# Fitting a minibinder to an acidic, partly hydrophobic site on uL23

A protein surface that mixes glutamates with exposed hydrophobic side chains poses an awkward problem. A binder has to shield the greasy parts from water while leaving the nearby negative charges either solvated or suitably paired. Here that surface belonged to large ribosomal subunit protein uL23 from Thermoplasma acidophilum, and its partner was a helical minibinder of 66 residues. All structures and binding effects described here came from a prediction model, not from laboratory measurements.

Target sequence: MKGDIIISPLSTEKTALMAEKENKLTLMVRRDANREMIKKEVEERFGVKVEGINVMITKKGKKAIVKLAKEYSAEEIAERIGVF

Starting binder: DIANRLRILAAFLLRKVKERPDAKGAAEIERNAEEALRIVDERASEATLREKRRILMELYRELRRQ

Structure prediction before any mutation:
Amino acid sequence: MKGDIIISPLSTEKTALMAEKENKLTLMVRRDANREMIKKEVEERFGVKVEGINVMITKKGKKAIVKLAKEYSAEEIAERIGVF
Amino acid sequence: DIANRLRILAAFLLRKVKERPDAKGAAEIERNAEEALRIVDERASEATLREKRRILMELYRELRRQ
């Protein structure tokens, strides 16, 4: 049901840095997820507003880089969801 | 994977204290983060890694409150 779209956070030194420096969350998502579906799920699940989304296909699956609005902290969300 | 998360946290904190060397607790963070990287490399037990991560998370939260 809710939460099916997001598979897991992508946990690397680079993605932790992006959360801190660029206010971006990096997530692995279902292959059938589009930007609108991802935005809705992120906003509802984490209680944030999404400013932008880049989606790309990688060898490991579909990846979404999600920029949060400035009043929200991707670093805090990253801590909460276990990036580190 | 606890080792991966601990490695990320340690590296993250070492960068933060490099940016703010005079922050309260910076030396303690550096010491504990360097130890965390060492025990990850030595393939310490999961329990040992989780305890070090707990210590680093507490130090991180204190740093963040500044």

The starting design met the target with helices 1 and 3. The site included the target's loop residues S11 and T12, a helical stretch from E13 to K21, the helical glutamates E75, E76 and E79, and a tail ending in F84. Each round mutated the baseline, meaning the best design so far.

## Round 1: R5Q

Binder R5, in helix 1, hydrogen-bonded to the backbone of target G82 and rested against F84. Replacing it with glutamine was predicted to be neutral, and the baseline stayed. Q5 kept both interactions, suggesting that neither needed a positive charge.

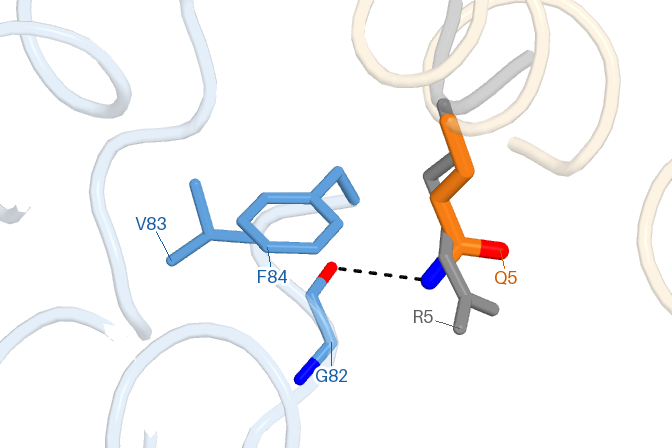
R5Q beside target G82, V83 and F84, with the old side chain in gray, the new one in orange and target residues in blue. The close-ups each come from a single predicted structure, whose polar contacts are dashed; the text follows the consensus of the predictions, so the two can differ.

## Round 2: I8Q/Y60H

Binder I8 nestled among target S11, T12, E13 and F84, while Y60, in helix 3, hydrogen-bonded to target E75 and touched E79 and F84. The double mutation brought a large predicted loss. The model could not place the binder reliably, so there were no new contacts to read. Either substitution might have removed important nonpolar packing.

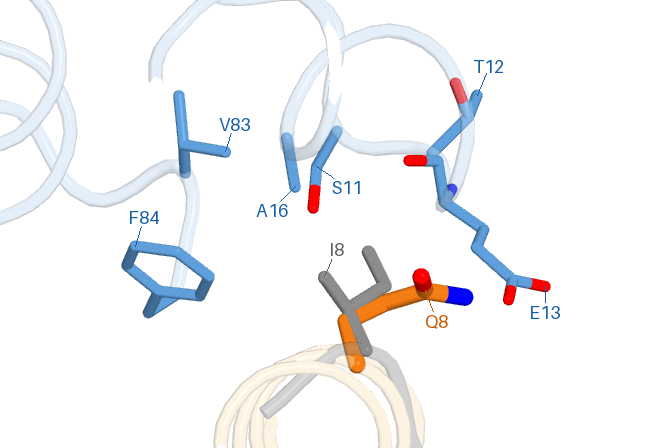
I8Q with target S11, T12, E13 and F84.

## Round 3: E19D/R64E

Binder E19 formed a salt bridge with target K21 while lying near the like-charged E20, and binder R64 paired with target E79. Together, the mutations were computed to be unfavorable. D19 kept the same partners, but E64 lost its bridge and put a negative charge near target E75. Repulsion was a plausible cause, although neither change was isolated.

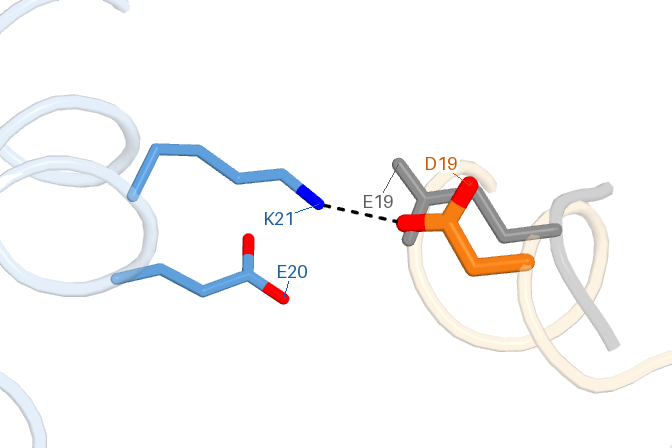
E19D near target E20 and K21.

## Round 4: K16R/R64H

Binder K16 formed salt bridges with target E20 and E75, as R64 did with target E79. Changing both was predicted to diminish binding sharply. R16 retained its bridges, H64 only grazed target E75, and binder E19 lost its link to target K21. The blame could not be divided from this round alone.

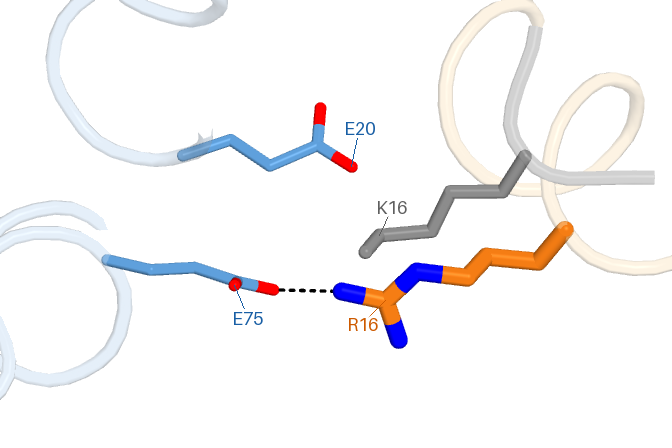
K16R with target E20 and E75.

## Round 5: R64H

This time binder R64, the partner of target E79, became histidine on its own. The predicted effect was neutral, leaving the baseline in place. H64 again just brushed target E75, so the salt bridge appeared dispensable. By inference, the loss in round 4 involved K16R, either alone or in combination with H64.

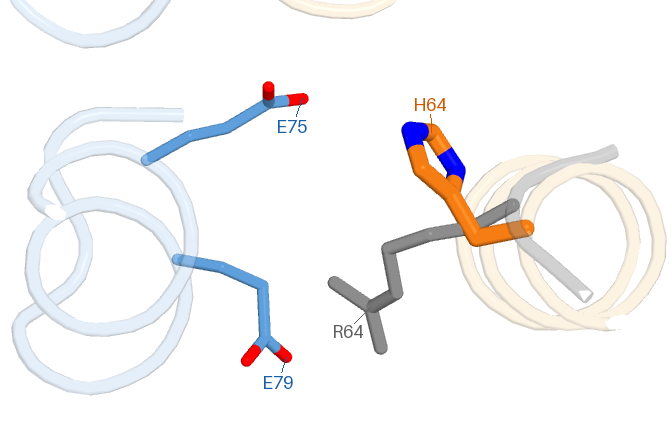
R64H with target E75 and E79.

## Round 6: R64Y

Tyrosine next replaced the same helix 3 arginine that bridged to target E79. A large predicted loss followed. Y64 lay against target E75, and binder Y60 lost contact with target E79. The bulky ring may have disturbed Y60, one helical turn away.

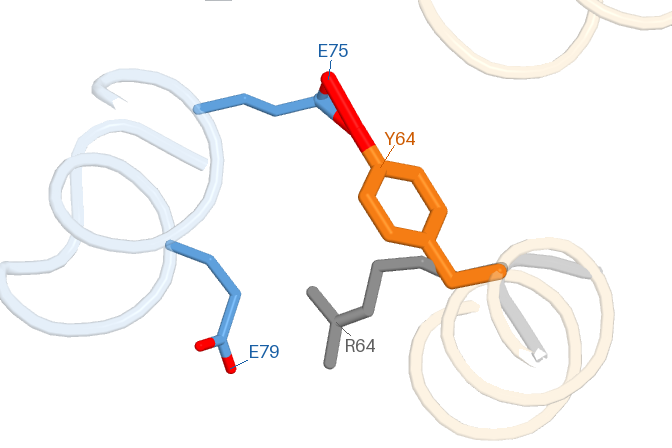
R64Y beside target E75 and E79.

## Round 7: R64M

Methionine offered a flexible, uncharged substitute for binder R64 opposite target E79. Predicted binding was essentially unchanged, and the mutation was not kept. Like histidine, M64 made only glancing contact with target E75, consistent with a position that tolerated an unobtrusive side chain.

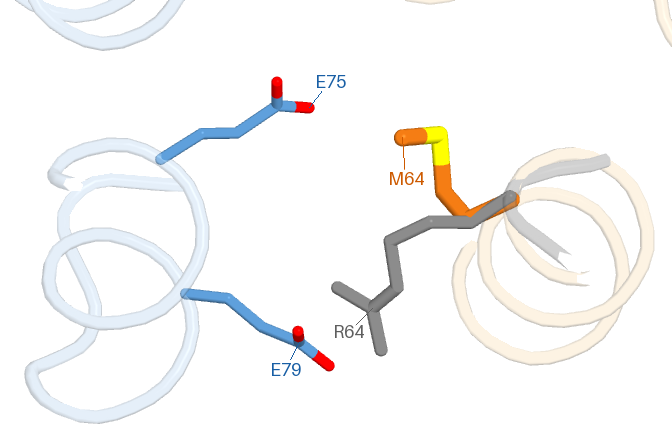
R64M near target E75 and E79.

## Round 8: R53I

Binder R53, in helix 3, hydrogen-bonded to the backbone of target F84. Isoleucine here was computed to be strongly unfavorable. No dependable bound structure emerged, leaving the cause uncertain, though a short, branched aliphatic group may have been a poor match for the end of the target chain.

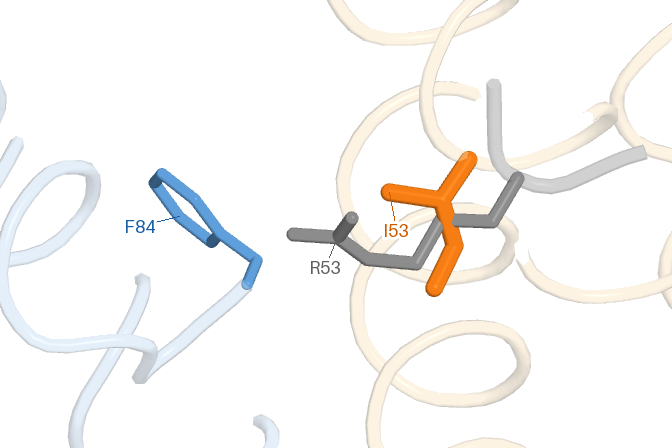
R53I beside target F84.

## Round 9: I8M

Binder I8, seated against target S11, T12, E13 and F84, was exchanged for methionine. This was expected to reduce affinity greatly, and the binder's placement became uncertain. Since both residues are hydrophobic, shape probably mattered: isoleucine branches next to the backbone, whereas methionine is longer and more flexible.

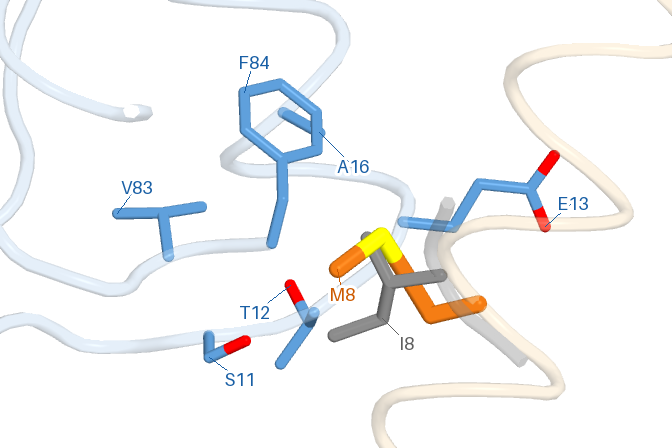
I8M among target S11, T12, E13 and F84.

## Round 10: I8T/Y60V

Threonine replaced binder I8 beside target residues 11 to 13 and F84, while valine replaced Y60, the hydrogen-bond partner of target E75. The pair was predicted to be highly deleterious. With no trustworthy complex to inspect, added polarity at position 8 and the missing ring at position 60 both remained possible causes.

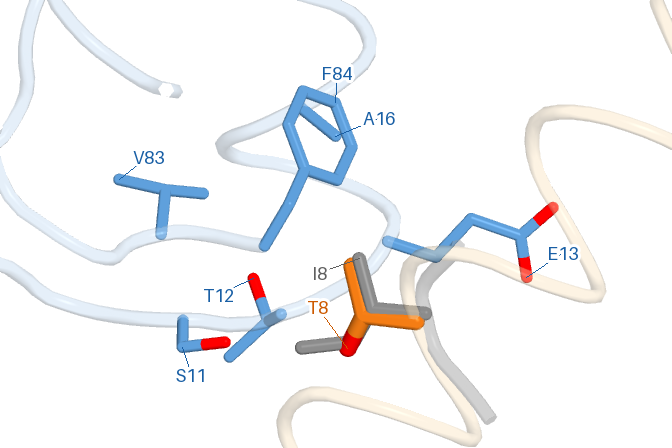
I8T with target S11, T12, E13 and F84.

## Round 11: I8Y/R15N

Binder I8 became tyrosine at that same patch, and binder R15, which leaned on target L17, became asparagine. The combination was predicted to diminish binding severely, and the model settled on no clear arrangement. Tyrosine may have been too large, though shortening residue 15 could also have contributed.

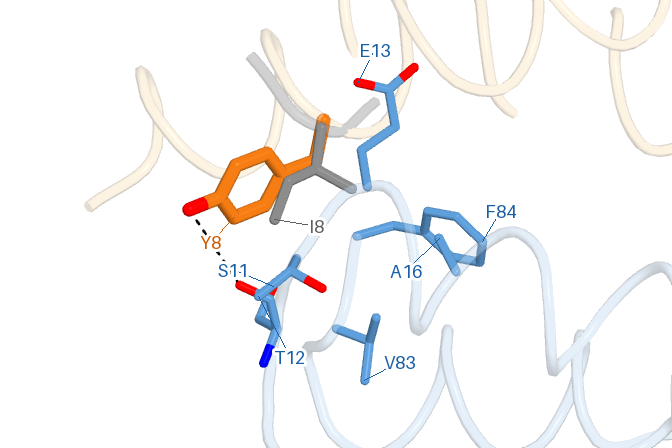
I8Y near target S11, T12, E13 and F84.

## Round 12: Y60F

This mutation removed only the hydroxyl of binder Y60, which hydrogen-bonded to target E75 while the residue touched E79 and F84. The result was a predicted loss. F60 contacted target E75 and F84 without the hydrogen bond, and binder N4 lost its bond to the backbone of target S11. Tyrosine seemed to suit this spot by serving a carboxylate and an aromatic neighbor at once.

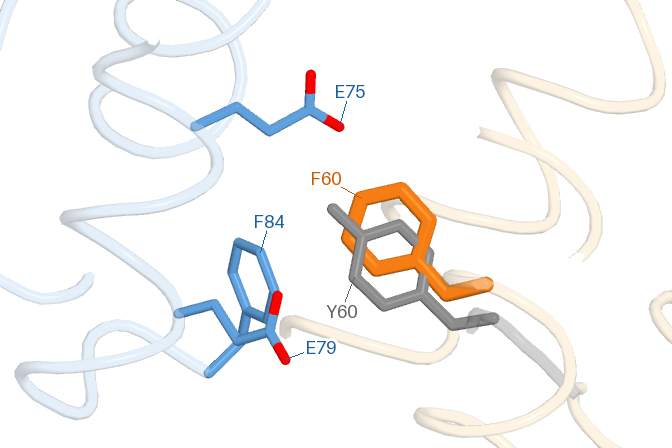
Y60F with target E75, E79 and F84.

## Round 13: L9Q/E19Y

In helix 1, L9 lay against target F84 and E19 paired with target K21. Mutating both was computed to be very unfavorable. Q9 still reached F84, but Y19 found no lasting partner. Binder R5 and M57 slipped off F84 and N4 lost its bond to target S11, although binder R64 gained a salt bridge to target E75. Looser packing and the missing K21 bridge could each have mattered.

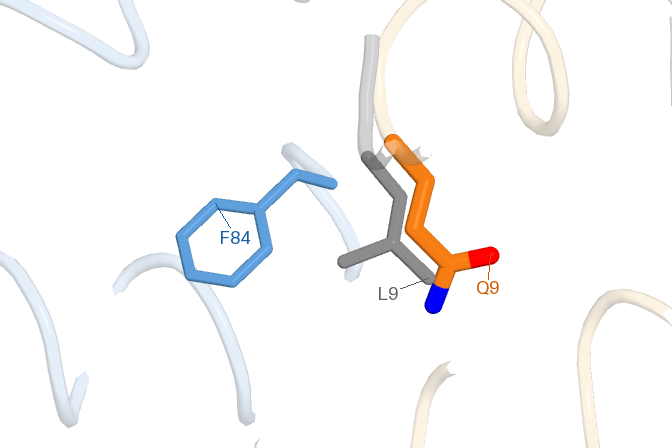
L9Q beside target F84.

## Round 14: L9M

Methionine alone replaced binder L9 at its contact with target F84. Affinity was expected to fall steeply. M9 still touched F84, but binder M57 no longer did, hinting that leucine's shape helped helices 1 and 3 close around the ring together.

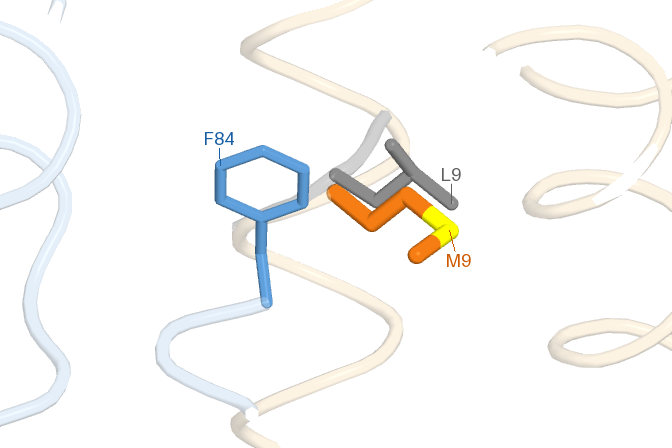
L9M with target F84.

## Round 15: L9N

Asparagine, branched like leucine but polar, took the place of binder L9 next to target F84. The predicted loss was large. No bound arrangement could be trusted, but an amide was probably a poor substitute for hydrocarbon beside the phenyl ring.

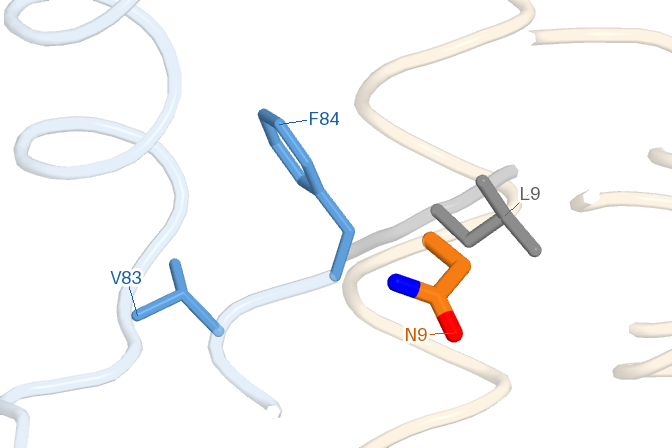
L9N near target V83 and F84.

## Round 16: I8Q/L9W

Binder I8 and L9, which both touched target F84, were changed together. This was predicted to be strongly deleterious, and the docking was unresolved. Polarity at position 8, bulk at position 9, or both may have spoiled the fit.

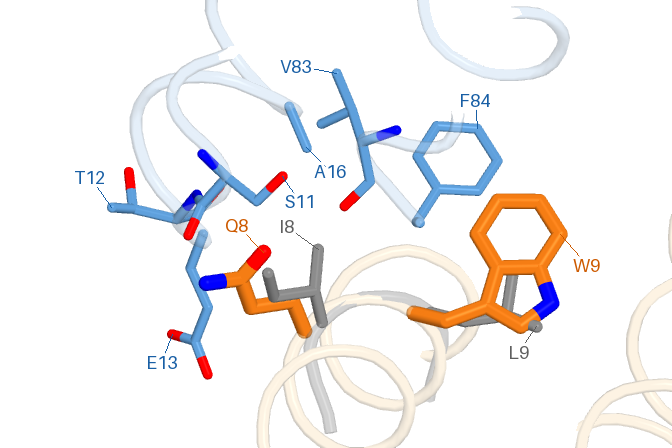
I8Q/L9W laid onto the baseline's pose, with target S11, T12, E13, V83 and F84.

## Round 17: R53H

Histidine replaced binder R53, which hydrogen-bonded to the backbone of target F84. The mutation was predicted to boost binding and entered the baseline. H53 traded the hydrogen bond for packing against F84. Its flat, polar ring may have complemented that terminal residue in a way isoleucine could not.

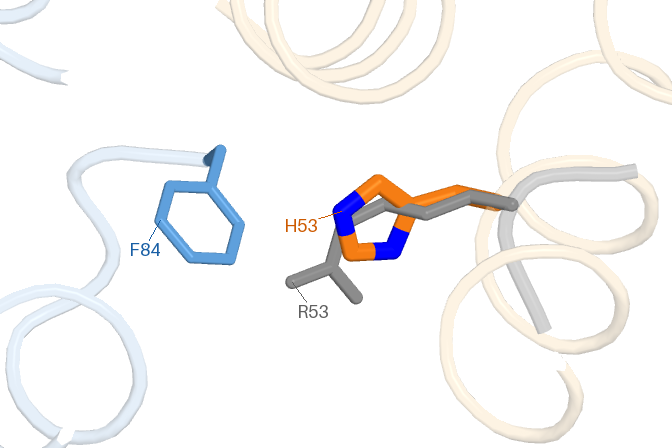
R53H beside target F84.

## Round 18: F12M/R61H

In the baseline carrying H53, binder F12 touched target A16, E20, E75 and F84, and binder R61 formed a salt bridge with target E79. The double mutation gave a predicted gain, and both changes were carried forward.

M12 confined its contact to F84, while H61 hydrogen-bonded to E79. Binder R64 went from resting against target E76 to forming a salt bridge with it, binder Y60 lost contact with E79, and binder R15 approached the like-charged target K21. Removing a phenyl ring from between glutamates may have helped, as may the new bridge, but neither mutation could be credited separately.

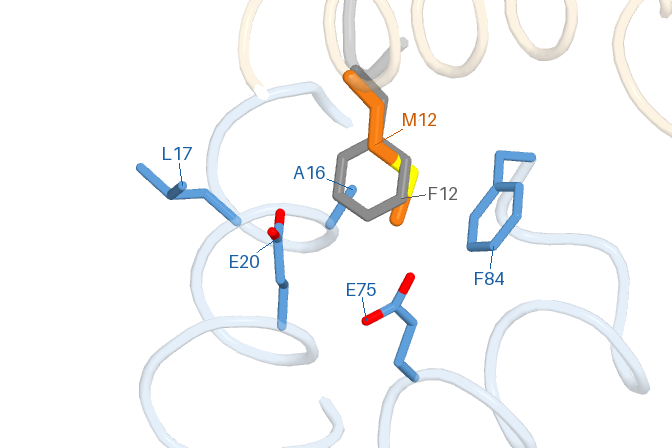
F12M with target A16, L17, E20, E75 and F84.

## Round 19: I8V

Valine trimmed a carbon from binder I8, which still contacted target S11, T12, E13 and F84. The change was computed to be neutral and was not adopted. V8 touched only T12 and F84, while binder N4 gained a hydrogen bond to target S11. Valine probably sufficed because it preserved a compact, nonpolar branch next to the backbone.

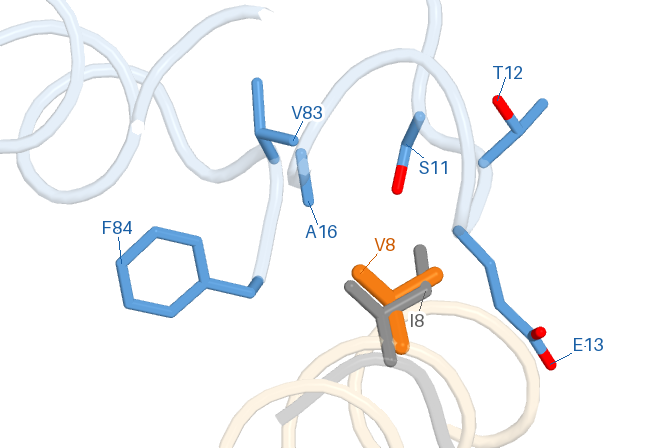
I8V among target S11, T12, E13 and F84.

## The resulting design

The best design carried F12M/R53H/R61H, a combination expected to enhance affinity greatly over the start.

Final binder: DIANRLRILAAMLLRKVKERPDAKGAAEIERNAEEALRIVDERASEATLREKHRILMELYHELRRQ

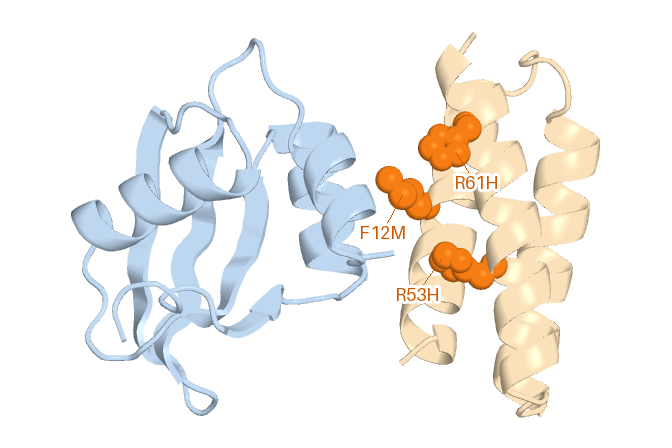
The final complex, with the target in pale blue, the binder in pale orange and the F12M, R53H and R61H side chains as orange spheres.

## What this target wants

The predictions favored a close fit around target F84, supplied by binder positions 5, 8, 9 and 12 in helix 1 and 53, 57 and 60 in helix 3. Position 8 called for isoleucine or valine, position 9 for leucine, and position 60 for tyrosine with its hydroxyl toward target E75. Histidine was the best residue tried at 53, and M12 and H61 were favored as a pair. At position 5, either arginine or glutamine could reach the target backbone.

Around that core, the favored design met the target's glutamates with basic or hydrogen-bonding side chains at 15, 16, 61 and 64, and paired binder E19 with target K21. Lysine was the safer choice at 16, whereas 64 could give up its salt bridge at little predicted cost.

The predictions argued against methionine at 8 or 9, asparagine at 9, isoleucine at 53, phenylalanine at 60 and tyrosine at 64. Polar or aromatic residues at 8 and glutamate at 64 also looked unfavorable, though they were tried only in combinations. Overall, the modelled site rewarded the right shape near F84 more than hydrophobicity alone, along with polar partners for its acidic rim.